User: What surface of the Actinomycetota addiction module toxin RelE does this minibinder cover?

Target: MSGHFVVGFLNRDVEKEYQKLDGSQRRLVRIAVAKLKTRADEIGTPLHGELAGCKKIKWRNAGLRMVFGIREDGTVEIAEIVAIGRRDRSEVYKTAAERLSKRPAMVEYDGALR

Starting binder: MIQLEDLSEEELRELFRRFGLSEKNQDEMLRLYREVKKTGKPPPVNFSKKNNEGVEDPEEFYLFFMSLFQ

Predicted structure:
Amino acid sequence: MSGHFVVGFLNRDVEKEYQKLDGSQRRLVRIAVAKLKTRADEIGTPLHGELAGCKKIKWRNAGLRMVFGIREDGTVEIAEIVAIGRRDRSEVYKTAAERLSKRPAMVEYDGALR
Amino acid sequence: MIQLEDLSEEELRELFRRFGLSEKNQDEMLRLYREVKKTGKPPPVNFSKKNNEGVEDPEEFYLFFMSLFQ
Repeated sequence: MSGHFVVGFLNRDVEKEYQKLDGSQRRLVRIAVAKLKTRADEIGTPLHGELAGCKKIKWRNAGLRMVFGIREDGTVEIAEIVAIGRRDRSEVYKTAAERLSKRPAMVEYDGALR
Repeated sequence: MIQLEDLSEEELRELFRRFGLSEKNQDEMLRLYREVKKTGKPPPVNFSKKNNEGVEDPEEFYLFFMSLFQ
């Protein structure tokens, strides 16, 4: 039995990036989400440096990139989409890094400091 | 974390079309999709080369289709 990953957007900023895509690009993301649900550990290209532990999926023809990370919450594996961008790869990676630097409260749940 | 909604059958047909499936094979794959959802049984391991005929990347389509049932 292959893995089972819960897939979702890190926060509403990522959801907004998804919603800004055109229909063709949104469909590419939905295909990738489907693959992540069972194969997040097998697909995507690992990232390094400040994004160590994250992976990317790139659609060259669409000028689209998606950064995601894998984490565990108990027995549940999670594939968390951190950034989606249509343009310069450095912009998408910088955005992902900034979001992850703020992660402890947003990634786990809103009540982390209670 | 914000979860994505399930795809509608209309959205699924559109994706099948983009994978390169003919209208006939889109109908067949939607019928299989409904059967799997109804019964809870996994789709046939080798859903036929016939249903994948003309698909640009059959492995990608297979992975996509199987992910609908995790």

Advisor: The site spans strands, including target Val6 to Phe9, and a helical face where target Ile31, Val33 and Ala34 lie among arginines and lysines. Every structure and shift in binding described here is a prediction rather than a measurement.

User: What happens on changing the binder's arginine 18 to glutamine and glutamate 60 to phenylalanine?

Advisor: They sit in helices 1 and 4, with unknown contacts because the starting binder, our baseline, cannot be placed reliably. The pair is expected to reduce affinity, and placement stays uncertain.

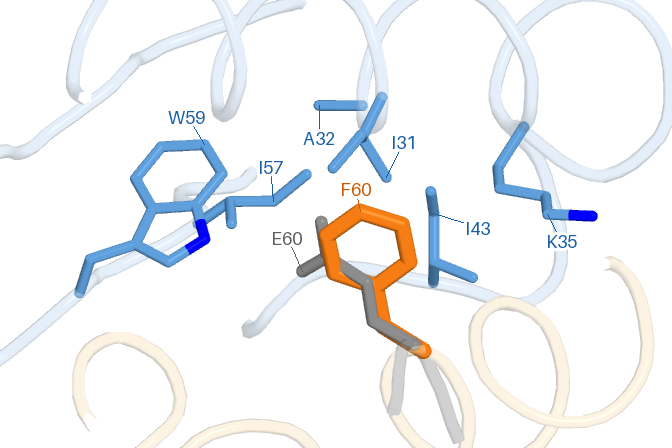
Glutamate 60 to phenylalanine near target Ile31 and Lys35, with the old side chain gray, the new orange and target residues blue. In every panel, a dashed line is a polar contact in that particular model; the text follows the consensus of the predictions, so the two can differ.

User: And methionine 1 to lysine with glutamate 60 to lysine?

Advisor: Adding positive charge at the N-terminus and in helix 4 makes binding less likely, by the model. No dependable structure shows why.

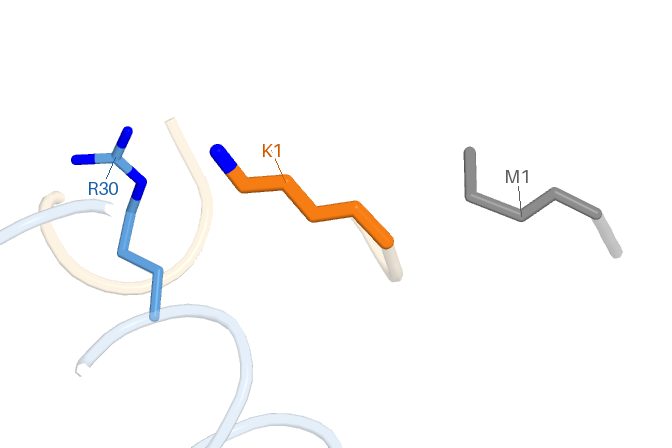
Methionine 1 to lysine, with target Arg30.

User: Aspartate 6 to glutamate and phenylalanine 19 to tyrosine?

Advisor: These lengthen an acid in the opening loop and add a hydroxyl in helix 1. Affinity is expected to fall, with contacts still unresolved.

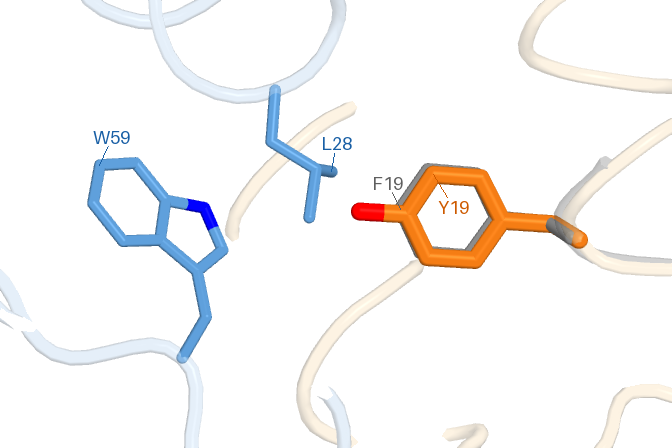
Phenylalanine 19 to tyrosine, with target Leu28 and Trp59.

User: What about methionine 1 to leucine and glutamine 70 to isoleucine?

Advisor: With branched hydrophobic residues at both ends, the design is modelled as less likely to bind. Its position remains unclear.

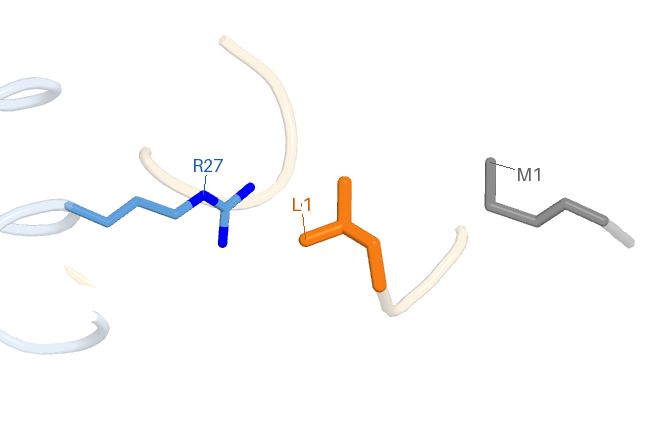
Methionine 1 to leucine, with target Arg27.

User: Leucine 7 to tyrosine and glutamine 70 to tryptophan?

Advisor: Aromatic rings at these loop positions are expected to reduce affinity, again without interpretable contacts.

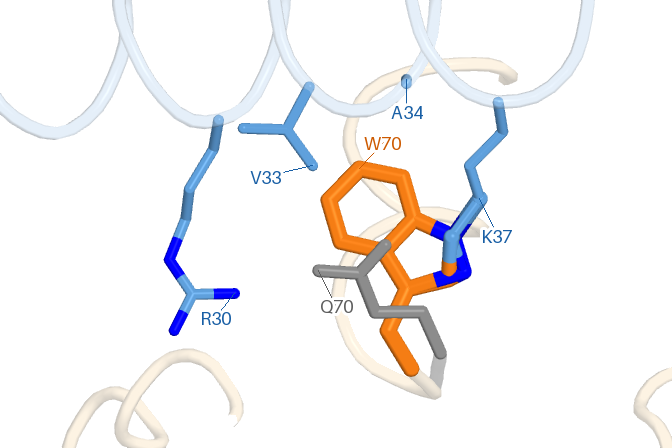
Glutamine 70 to tryptophan, with target Arg30, Val33, Ala34 and Lys37.

User: Glutamine 3 to arginine and aspartate 6 to asparagine?

Advisor: Both make the opening loop more positive. The model finds binding less likely and offers no trustworthy arrangement.

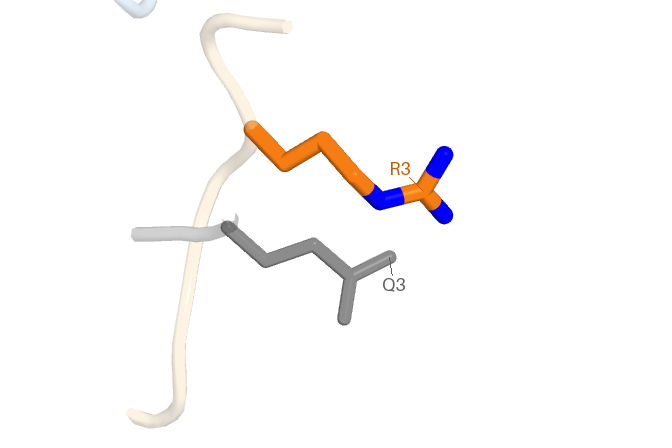
Glutamine 3 to arginine, with no target residue close enough to draw.

User: Aspartate 6 to isoleucine and leucine 63 to serine?

Advisor: The loop gains a hydrophobic side chain while helix 4 loses one. Reduced affinity is expected, for no visible structural reason.

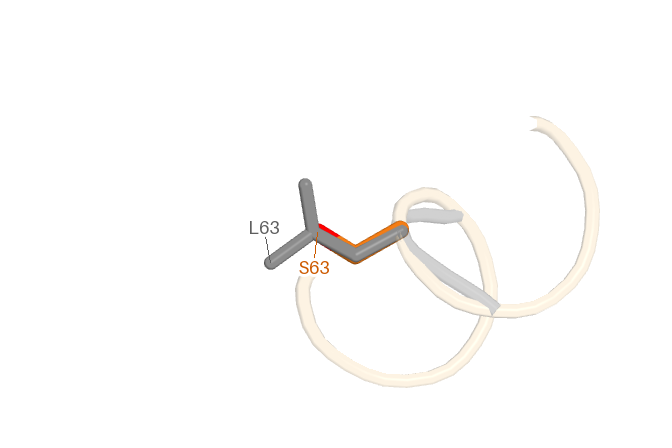
Leucine 63 to serine, with no target residue in drawing range.

User: Arginine 18 to leucine and glutamate 60 to glutamine?

Advisor: Removing these charges from helices 1 and 4 is expected to enhance affinity greatly, and this becomes the baseline. The binder now has a definite placement, with Leu18 against target Gly23 and Gln60 against target Ile31. Losing an arginine near a basic surface may relieve repulsion, though this round isolates neither change.

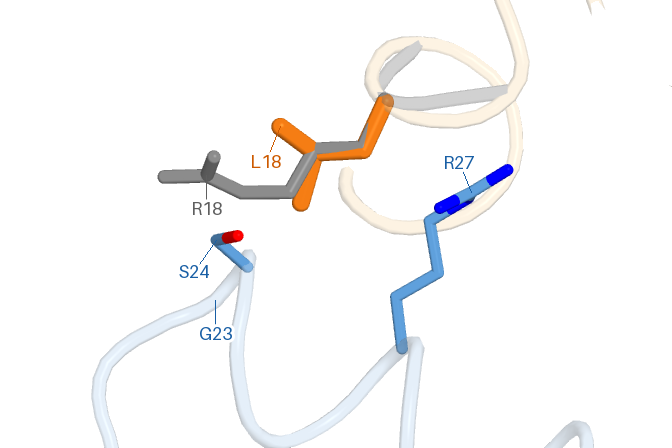
Arginine 18 to leucine, with target Gly23, Ser24 and Arg27.

User: How about valine 36 to alanine and glutamine 60 to glutamate?

Advisor: Val36, in helix 2, has no lasting target contact, while Gln60 meets target Ile31. The variant is less likely to bind, by the model. Ala36 stays disengaged, Glu60 forms a salt bridge with target Lys35, and binder Met1 gains contact with target Val7. These contacts don't explain the decline.

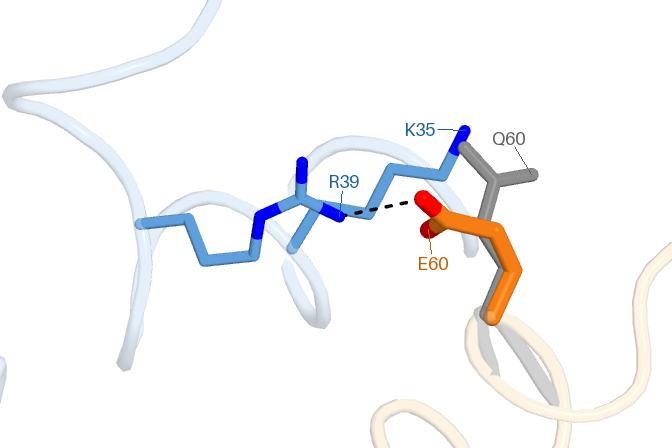
Glutamine 60 to glutamate, with target Lys35 and Arg39.

User: And aspartate 57 to asparagine with glutamine 60 to glutamate?

Advisor: Loop residue Asp57 has no regular target partner, and Gln60 again starts against target Ile31. This pair is expected to enhance affinity, so both carry forward. Glu60 bridges to target Lys35, while Asn57 remains unengaged. Since Glu60 also features in the previous round, the accompanying changes probably account for the difference.

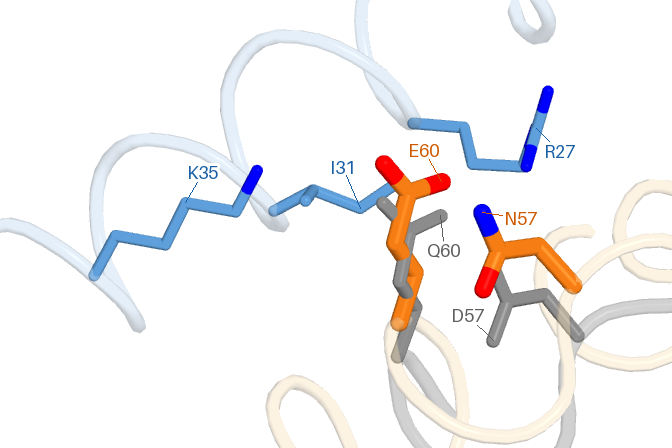
Glutamine 60 to glutamate and aspartate 57 to asparagine, with target Arg27, Ile31 and Lys35.

User: Isoleucine 2 to valine and leucine 15 to glutamine?

Advisor: Ile2 shares a backbone hydrogen bond with target Phe9 and lies against target Asn11 and Arg12. Leu15, in helix 1, rests on target Arg27. Predicted affinity drops sharply, and the baseline stands. Those contacts persist, Val2 adds target Glu15, and Gln15 hydrogen-bonds to target Gly23's backbone, but binder Leu4 loses target Gly8. A loosened loop or the cost of burying a polar amide could be responsible.

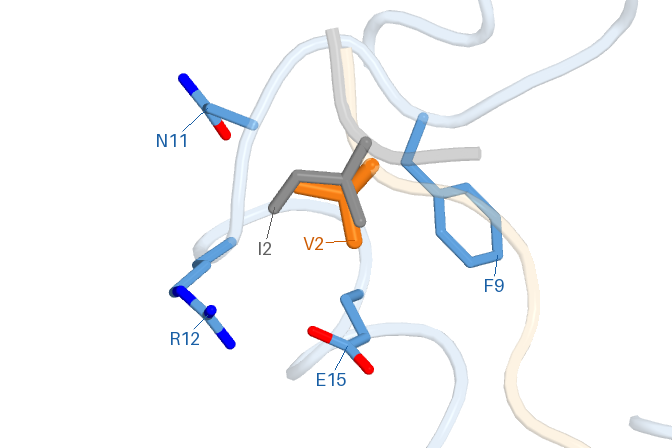
Isoleucine 2 to valine, with target Phe9, Asn11, Arg12 and Glu15.

User: Leucine 7 to phenylalanine and glutamate 56 to lysine?

Advisor: Leu7 leans on target Arg30, whereas loop residue Glu56 makes no consistent contact. By the model, binding becomes far less likely. The binder can no longer be placed reliably, perhaps because the ring fits poorly where leucine sits.

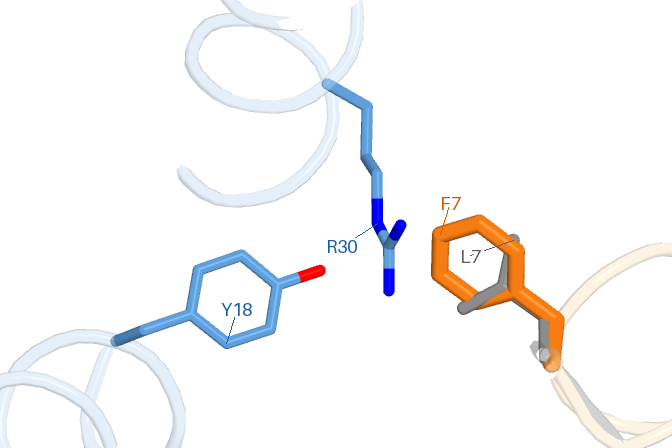
Leucine 7 to phenylalanine, with target Tyr18 and Arg30.

User: What of leucine 18 to valine with glutamate 56 to lysine?

Advisor: In this baseline Leu18 only grazes target Arg27, and Glu56 has no target partner. Enhanced affinity is expected, and both changes join the baseline. Val18 brushes target Arg27 and Ile31 while Lys56 stays free, so contacts explain little. Lys56 is evidently tolerable here, which points to Phe7 as the previous round's likely problem.

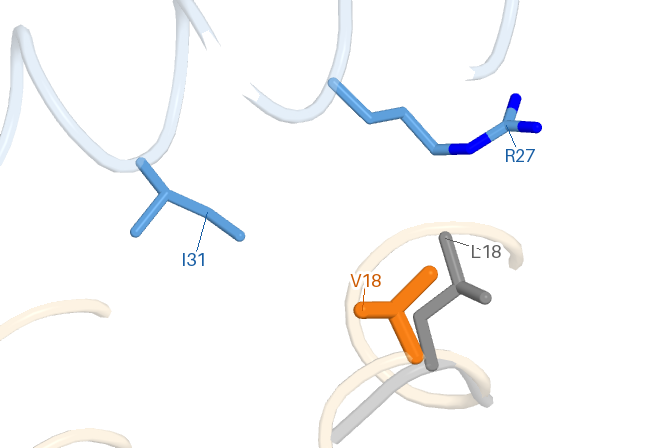
Leucine 18 to valine, with target Arg27 and Ile31.

User: Leucine 4 to tryptophan and phenylalanine 64 to tryptophan?

Advisor: Leu4 nestles among target Gly8, Phe9, Arg30 and Val33, and Phe64, in helix 4, covers target Ala34. The changes are expected to reduce affinity greatly. No credible placement remains, suggesting that one or both sites lack room for tryptophan.

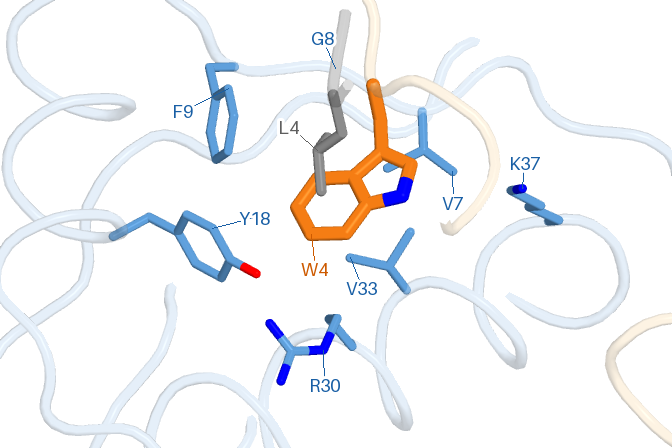
Leucine 4 to tryptophan, with target Gly8, Phe9, Arg30 and Val33.

User: Glutamate 5 to leucine and leucine 7 to arginine?

Advisor: Glu5 lies near the like-charged target Glu15 and makes a backbone hydrogen bond to target Arg30, which Leu7 also touches. The model rates this variant far less likely to bind. The binder sits differently: Leu5 has no stable contact, and Arg7 lies against target Glu15 and Arg12, forming a salt bridge with the first but facing the second's positive charge. Losing the hold on target Arg30 may outweigh the new bridge.

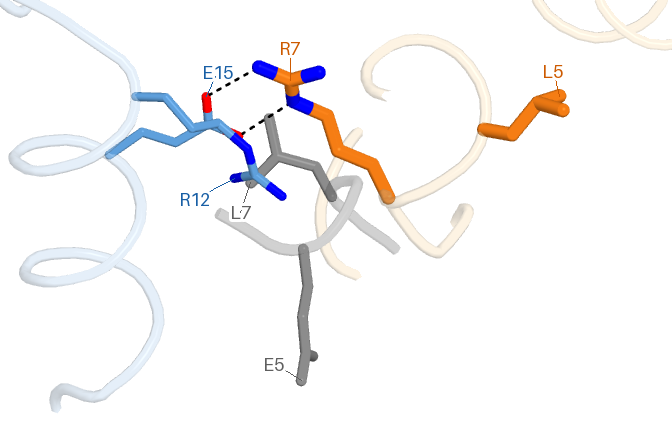
Leucine 7 to arginine and glutamate 5 to leucine, with target Arg12 and Glu15.

User: Methionine 1 to aspartate and leucine 4 to lysine?

Advisor: Met1 lies on target Gly8 and Ile78, and Leu4 fills its niche between the target's strand and helix. A large reduction in affinity is expected. The binder's position becomes uncertain, plausibly because charged groups are costly to bury at these largely nonpolar spots.

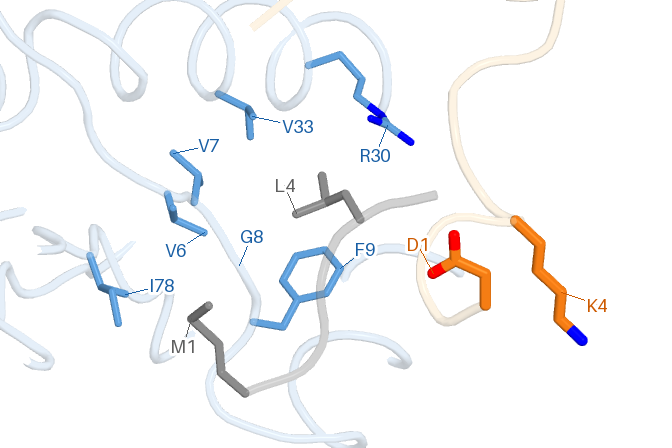
Methionine 1 to aspartate and leucine 4 to lysine, with target Gly8, Phe9, Val33 and Ile78.

User: Valine 18 to arginine and glutamate 60 to aspartate?

Advisor: Val18 lightly contacts target Arg27 and Ile31, and Glu60 pairs with target Lys35. Binding is much less likely, by the model. Asp60 keeps the salt bridge, but Arg18 brings positive charge close to target Arg27. Repulsion is the likelier cause, although the shorter acid may contribute.

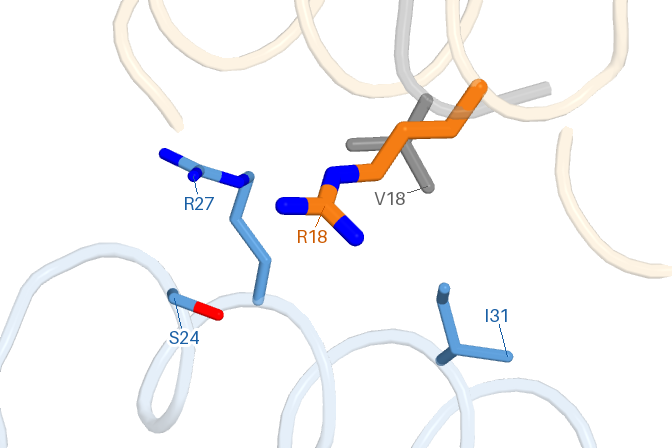
Valine 18 to arginine, with target Ser24, Arg27 and Ile31.

User: Isoleucine 2 to glutamate and glutamate 5 to aspartate?

Advisor: Ile2 bonds to target Phe9's backbone and touches target Asn11 and Arg12, while Glu5 bonds to target Arg30 near target Glu15. The pair is expected to reduce affinity steeply. No reliable complex emerges; extra negative charge near target Glu15, or lost hydrophobic packing, may unseat the loop.

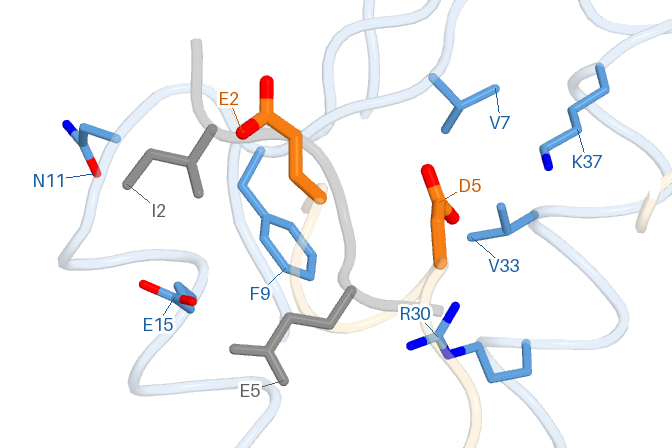
Isoleucine 2 to glutamate and glutamate 5 to aspartate, with target Phe9, Asn11, Glu15 and Arg30.

User: Which design ranks highest overall?

Advisor: The one carrying arginine 18 to valine, glutamate 56 to lysine and aspartate 57 to asparagine, with Glu60 restored. Its interface is confidently modelled, and it is predicted to be far more likely to bind than the start.

Its sequence: MIQLEDLSEEELRELFRVFGLSEKNQDEMLRLYREVKKTGKPPPVNFSKKNNEGVKNPEEFYLFFMSLFQ

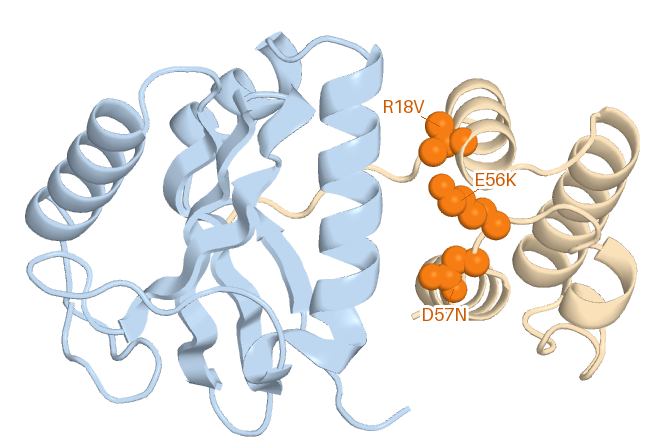
The whole complex, with the target pale blue, the binder pale orange and side chains differing from the start as orange spheres.

User: What does this target want from a binder?

Advisor: The predictions favor an opening loop with medium-sized hydrophobic side chains: Met1 on target Gly8 and Ile78, Ile2 backbone-bonded to target Phe9, Leu4 between strand and helix, and Leu7 on target Arg30, beside Glu5's hydrogen bond. Along the target's helix, binder Leu15 and Phe19 cover target Ile31, and binder Phe64 and Ser67 cover target Ala34. Position 18 appears to suit valine or leucine. Glu60 supplies a salt bridge to target Lys35, though that alone does not ensure a gain.

They disfavor arginine facing target Arg27, charges replacing the loop's hydrophobic residues, larger rings at binder positions 4, 7 or 64, and a polar residue at 15. Each of these preferences is inferred from paired changes.